# Minibinder changes against an ArsR-family regulator

The binder covered a largely helical surface, mixing hydrophobic and charged side chains, on an ArsR-family transcriptional regulator from Thermodesulfobacteriota. All structures and effects on binding reported here were computed, with no experiment behind them.

Target sequence: MRAFIRVMKALSDPGRVKILKMLEHKSMCVCEIQSALKLAQPTVSKHLKTLEDAGLVTCRKQGLWVNYHLNETRENPYAAALLENLGDWLGDDPEVRGLLERLPHIRREDICRKS

Starting binder, 94 residues: SEEDKKEIDSIMKFWMKPIKSMEGKGGFSAKELAREAIQALGAALIKAKKQGQSFKEYWEADDEDFDLDEDDFSDEDLAELRKFMEEFEKKYLQ

Computed backbone of the complex, before any changes:
Amino acid sequence: MRAFIRVMKALSDPGRVKILKMLEHKSMCVCEIQSALKLAQPTVSKHLKTLEDAGLVTCRKQGLWVNYHLNETRENPYAAALLENLGDWLGDDPEVRGLLERLPHIRREDICRKS
Amino acid sequence: SEEDKKEIDSIMKFWMKPIKSMEGKGGFSAKELAREAIQALGAALIKAKKQGQSFKEYWEADDEDFDLDEDDFSDEDLAELRKFMEEFEKKYLQ
């Protein structure tokens, strides 16, 4: 019960859904997500924590970077089922399409180098 | 309250699309998931009232004590939950 509701609450924000759609295509660090969504770092970090607590995303430290990606474990079956359907969601949404077209042009080397 | 039910109805309308998309995948039933969602929202409404909060204040707090446990529910609370379930199941569980 809690696992399902946690997932559904996590999906109740358009920004968090956009994060999920982007991560479907590549792993991203916080500053890349900030650049793509034009959101402040605290906002993105909170979104990522909410998504992580719901079992939808996870992260891995690779060098100096914390990279987020979709959670590939099936520990939360509700999250796993929703992630399997993610490709069908919002595929025709122009905002999502615009984000996905920009995604290959967002490079951490160009944006995040000042750490 | 009627304002709280409008907020809950808005949440259910938003949730029904992803719930329906789960039908048949991983063994899930959209009807069963919708019922679980309605029960959770009804329990949260009752807990918010017991704490003197609007549903929105309670739901958006994202509290560690967010708990759907009915152990604290009086017989009156359970009857209220049952009535809520009947009302919202008719709307969403054809």
């Amino acid at each position: 019960m809690r696992a399902f509701i946690r997932v559904m609450k996590a999906l109740s924000d358009p920004g968090r859904v956009k994060i999920l759609k982007m991560l479907e295509h590549k792993s991203m660090c916080v500053c890349e997500i900030q650049s793509a969504l034009k959101l402040a770092q605290p906002t993105v970090s909170k979104h990522l924590k909410t998504l992580e607590d719901a079992g939808l995303v996870t992260c891995r430290k690779q060098g100096l970077w914390v990279n987020y990606h979709l959670n590939e474990t099936r520990e939360n079956p509700y999250a796993a089922a929703l992630l399997e359907n993610l490709g069908d969601w919002l595929g025709d949404d122009p905002e999502v399409r615009g984000l996905l077209e920009r995604l290959p042009h967002i490079r951490r080397e160009d944006i995040c180098r000042k750490s | 309250s009627e304002e709280d039910k409008k907020e809950i109805d808005s949440i259910m309308k938003f949730w029904m699309k992803p719930i329906k998309s789960m039908e048949g995948k991983g063994g899930f039933s959209a009807k069963e998931l919708a019922r679980e969602a309605i029960q959770a929202l009804g329990a949260a409404l009752i807990k918010a009232k017991k704490q003197g909060q609007s549903f929105k204040e309670y739901w958006e707090a994202d509290d560690e004590d967010f708990d759907l446990d009915e152990d604290d529910f009086s017989d009156e609370d359970l009857a209220e939950l049952r009535k809520f379930m009947e009302e919202f199941e008719k709307k969403y569980l054809q």

Each candidate changed the binder and was compared with the reference, the best design up to that point.

## Candidate 1

W15→Y, P18→E and I19→V altered helix 1, and E36→Y helix 2. W15 had hydrogen-bonded to target S12 and the M8 backbone, while the other three lay against target M1, F4, M8 and W89. Predicted binding favored the reference by a wide margin. No reliable pose emerged, leaving the cause unresolved.

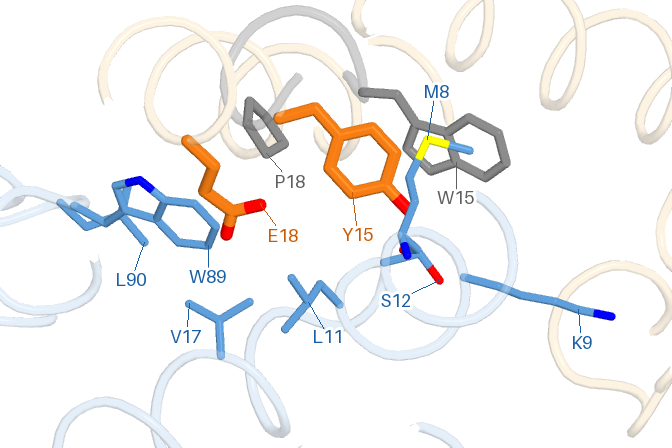
W15→Y and P18→E near target M8, S12 and W89, with old side chains gray, new ones orange and target residues blue. These views use one predicted model apiece and draw its polar contacts as dashes; the text follows the consensus of the predictions, so the two can differ.

## Candidate 2

K25→V replaced a loop lysine hydrogen-bonded to target N85, and K56→M a residue with no lasting contact. Carrying both, the binder formed a much stronger predicted interaction and became the reference. V25 settled against target P77 and Y78, while M56 made no contact. A compact hydrophobic group probably suited those two rings, though neither change was tested alone.

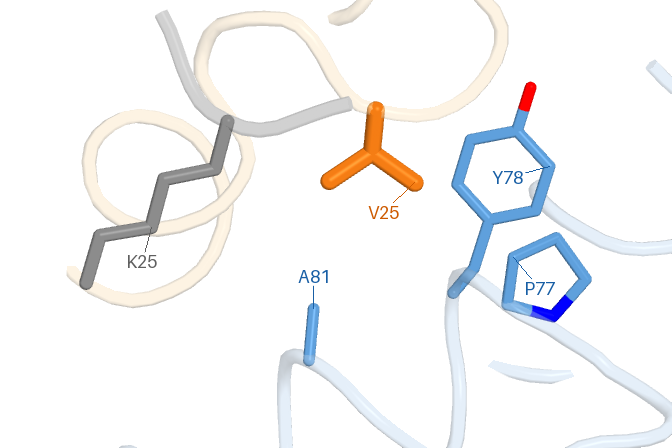
K25→V by target P77, Y78 and A81, with the old binder overlaid on the new pose.

## Candidate 3

F28→D and D62→T changed two loop residues, of which only F28 had a steady contact, with target M1. In this model, the pair left the binder worse at binding. D28 added a hydrogen bond to target Y78, and T62 a backbone bond to K9. However, binder W15 lost its bond to the target M8 backbone, which may have outweighed them.

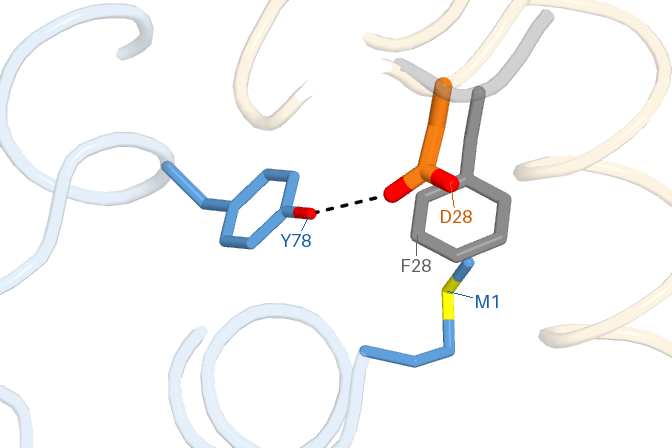
F28→D beside target M1 and Y78.

## Candidate 4

L33→V shortened a helix 2 residue touching target F4 and Y78, and F66→Y added a hydroxyl to a loop ring resting on I5 and K9. Predicted affinity went sharply down. V33 touched target M1 and F4 but missed Y78, and Y66 only grazed R2 and K9. Looser packing at either site could have been responsible.

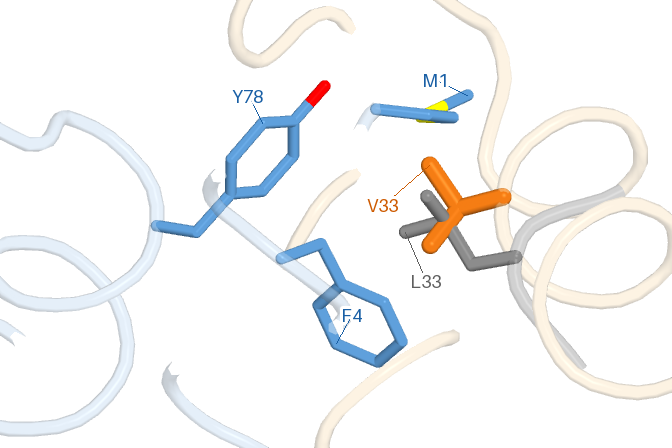
L33→V near target M1, F4 and Y78.

## Candidate 5

V25→M lengthened the side chain on target P77 and Y78, and D67→W removed a salt bridge to R2. The predicted advantage went to the reference. M25 also reached target A81, and W67 lay against R2 and I5. The added bulk apparently did not repay the lost charge pair and helix 2 contacts with target F4 and Y78.

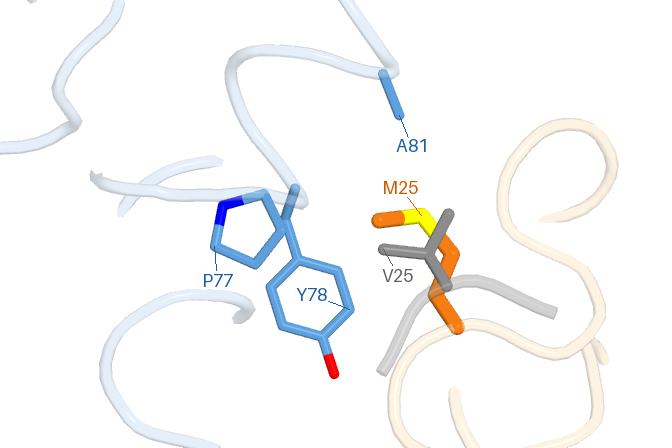
V25→M beside target P77, Y78 and A81.

## Candidate 6

K17→F and S21→A both fell in helix 1. K17 had touched target W89 and hydrogen-bonded to the D88 backbone, and S21 had touched N85. The modelled interaction was stronger, and this candidate became the reference. F17 spread across target N85, D88 and W89, while A21 kept N85. The ring probably buried more surface than the flexible lysine, although alanine's preference for helices may also have helped.

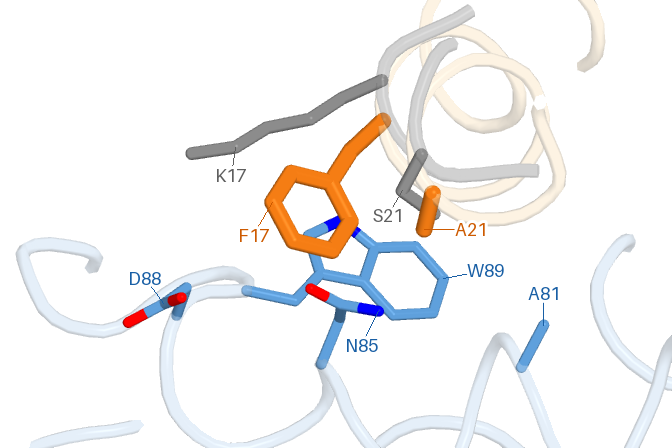
K17→F and S21→A near target N85, D88 and W89.

## Candidate 7

F17→Y and P18→R changed residues covering target L11, L82, N85, D88 and W89. D62→Y removed a salt bridge to target K46, and F66→E a ring on K9. The binder appeared far worse at binding in the model. Y17 and R18 kept only target W89, Y62 lost contact, and E66 merely brushed R2. Arginine likely suited the leucine-lined patch poorly, but any of the four changes could have contributed.

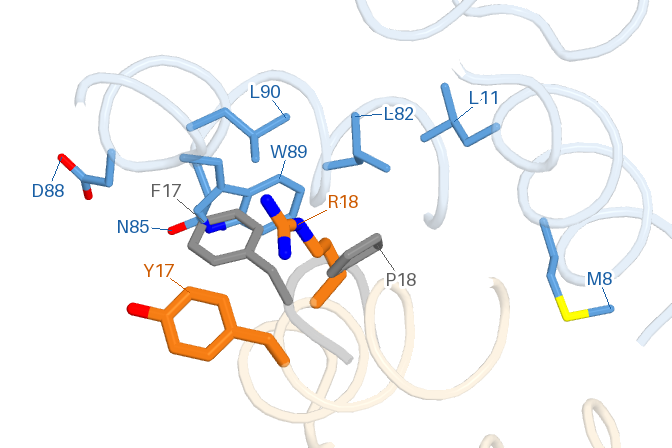
P18→R and F17→Y near target L11, L82 and W89.

## Candidate 8

M22→I altered a helix 1 residue nestled among target F4, V7, M8 and Y78. E60→K reversed a helix 3 charge paired with target R16, though also near D13. Predicted affinity dropped steeply. I22 gained target L82 but lost V7 and M8, and K60 had no steady partner. Branched isoleucine may have lacked methionine's reach, and lysine could not pair with arginine.

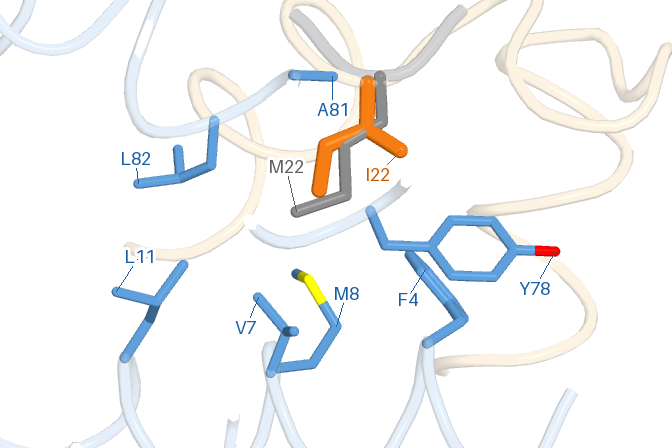
M22→I among target F4, V7, M8, Y78 and L82.

## Candidate 9

E60→M removed the acid paired with target R16, and D63→E lengthened a loop residue without a steady partner. The reference came out ahead in predicted binding. M60 only grazed target D13, and E63 still made no contact, so the missing salt bridge was the likeliest cost.

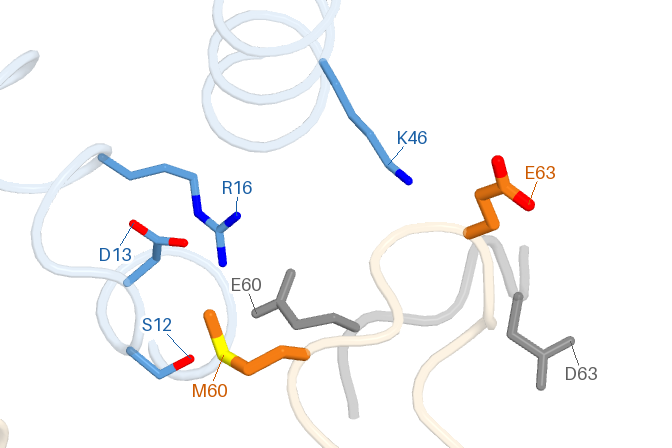
E60→M and D63→E, with target D13, R16 and K46.

## Candidate 10

F17→Q replaced the ring on target N85, D88 and W89, and A61→G trimmed a loop residue that skimmed K9. The computed interaction was much weaker than the reference's. Q17 kept only target W89, as tyrosine had, suggesting that a wholly nonpolar ring fitted best. G61 still skimmed K9 but may have loosened the loop.

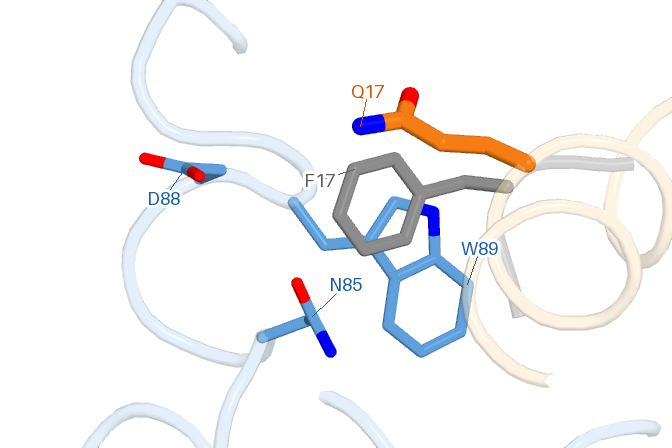
F17→Q near target N85, D88 and W89.

## Candidate 11

F14→W enlarged a helix 1 ring touching target P14, V17, W89 and L90. L33→S, A37→G and A40→G pared down helix 2 over target F4 and I5. In the model, binding became far worse. W14 lost target W89, S33 kept F4, G37 scarcely reached it, and G40 lost I5. The glycines plausibly both thinned the packing and destabilized the helix.

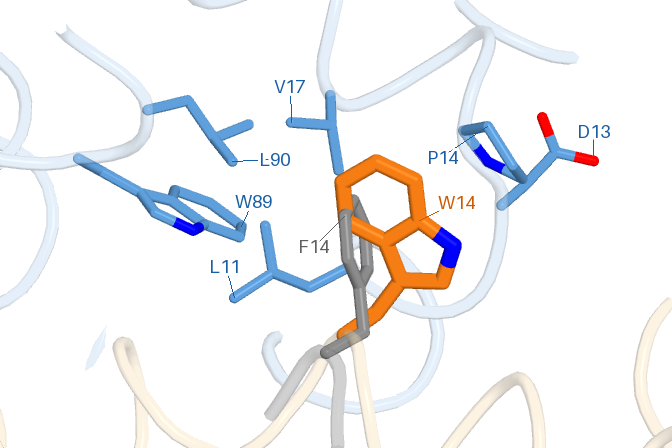
F14→W near target P14, V17, W89 and L90.

## Candidate 12

K50→R and D65→E preserved charge at two positions with no steady target contact. Predicted affinity stayed about level, and the reference was retained. Neither new side chain found a partner, consistent with conservative changes away from the interface.

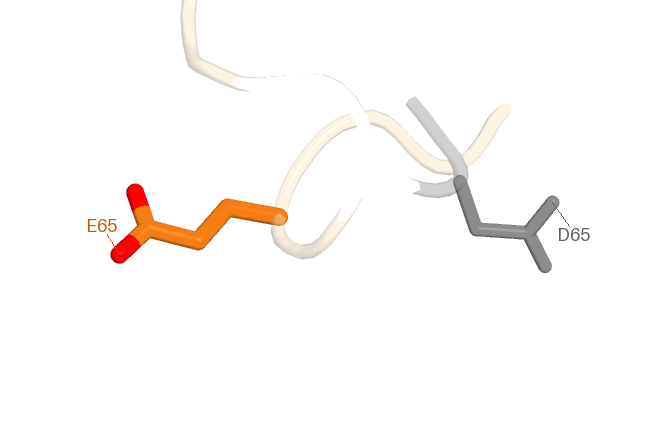
D65→E, with the old binder overlaid on the new pose and no target residue close enough to draw.

## Candidate 13

W59→M replaced a helix 3 residue that packed against and hydrogen-bonded to target K9 and S12. F66→D replaced the other ring on K9. Predicted binding strongly favored the reference. M59 hardly reached either residue, D66 made no contact, and binder E60 lost target R16. A new salt bridge from binder D67 to K9 seemed a poor substitute for two rings against the lysine's hydrocarbon stem.

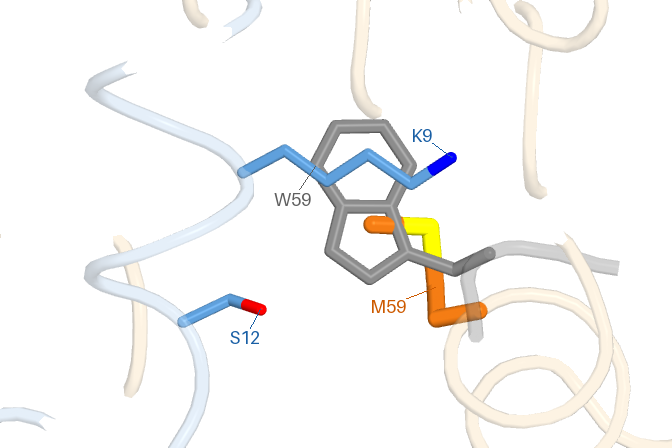
W59→M beside target K9 and S12.

## Candidate 14

F14→Q replaced the ring on target P14, V17, W89 and L90, and F28→K the ring on M1. Q51→K and D63→E changed residues without steady contacts. With all four, the binder formed a stronger predicted interaction and became the reference.

Q14 hydrogen-bonded to the backbone of target L11 and S12. E63 touched target M1 and paired with R6, and binder E36 paired with R2. K51 made no contact. The new polar bonds may have outweighed the like charges of K28 near target R2 and E63 near target D53. D63→E had found no partner in candidate 9, so its contacts seemed to depend on context.

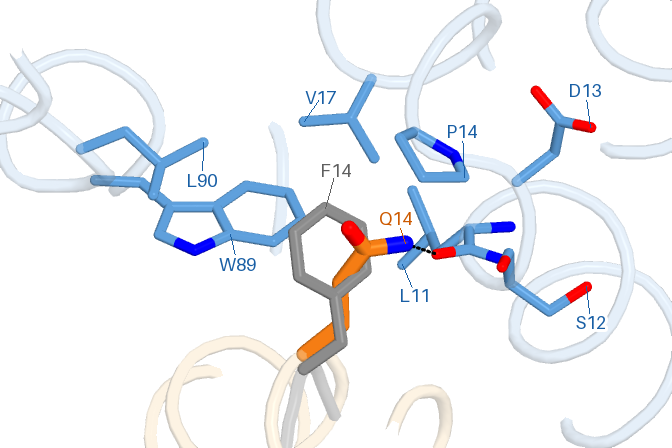
F14→Q near target L11, S12, P14 and W89.

## Candidate 15

V25→F enlarged the residue on target P77 and Y78, and E63→M removed the acid paired with R6. The model rated the binder far worse at binding. F25 reached target A81, as methionine had, while M63 only brushed K9. Losing the salt bridge and binder Q14's bond to target S12 probably mattered more than the extra packing.

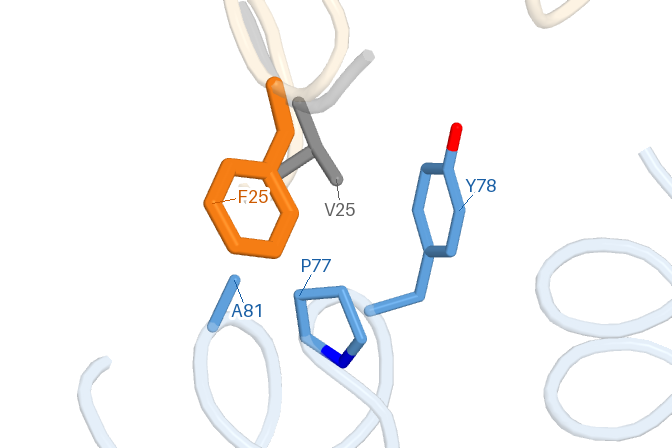
V25→F beside target P77, Y78 and A81.

## Candidate 16

Q14→E altered the residue bonded to the target L11 and S12 backbone, and M22→R the one among F4, V7, M8 and Y78. E60→T and E63→V removed the acids paired with target R16 and R6. Predicted affinity fell a long way. No dependable pose was obtained, so charge in a hydrophobic pocket and lost salt bridges remained only possible explanations.

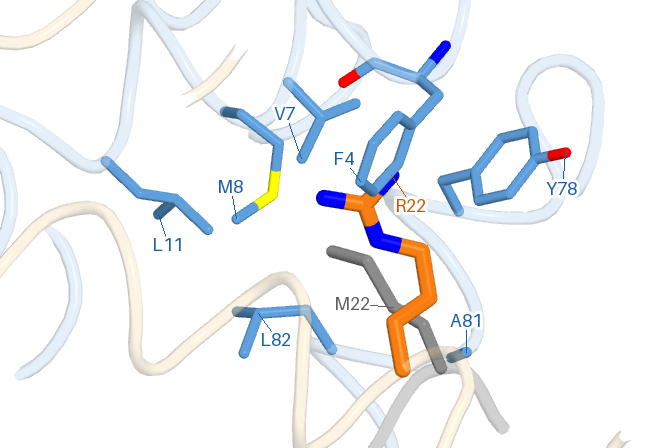
M22→R near target F4, V7, M8 and Y78, with the variant overlaid on the earlier design's pose.

## The resulting design

Candidate 14 was the best overall, with a confidently modelled interface and far better predicted binding than the start. It carried F14→Q, K17→F, S21→A, K25→V, F28→K, Q51→K, K56→M and D63→E.

Final binder: SEEDKKEIDSIMKQWMFPIKAMEGVGGKSAKELAREAIQALGAALIKAKKKGQSFMEYWEADEEDFDLDEDDFSDEDLAELRKFMEEFEKKYLQ

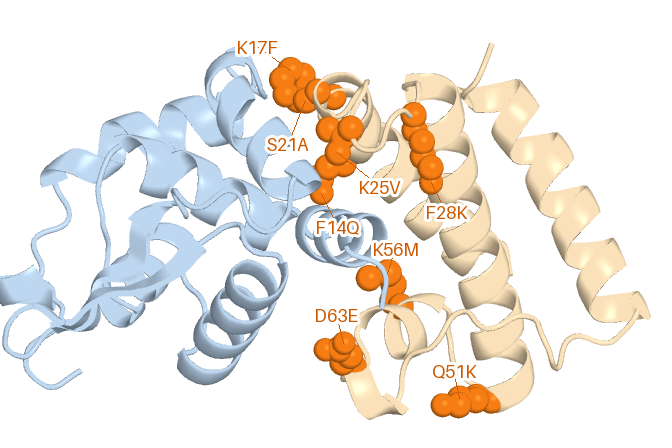
The final complex, with the target pale blue, the binder pale orange and side chains differing from the start as orange spheres.

## What the predictions favored

Because changes always came in groups, preferences at single positions were inferences. The predictions favored a nonpolar core: binder W15 on target M8, L11 and S12, F17 and P18 on W89 and L82, and M22 among F4, V7, M8 and Y78. Around it sat compact V25 on target P77 and Y78, L33 and A37 on F4, and aromatic W59 and F66 on K9.

At the rim, they favored a hydrogen-bond donor, Q14, for the target L11 and S12 backbone, and acids at binder positions 36, 60, 62 and 63 for target R2, R16, K46 and R6, respectively.

The changes to avoid, by these predictions, were polar groups at binder position 17, charge at 18 or 22, extra bulk at 25, smaller residues along the contact face of helix 2, replacement of W59 or F66, and loss of the acids at 60 and 63.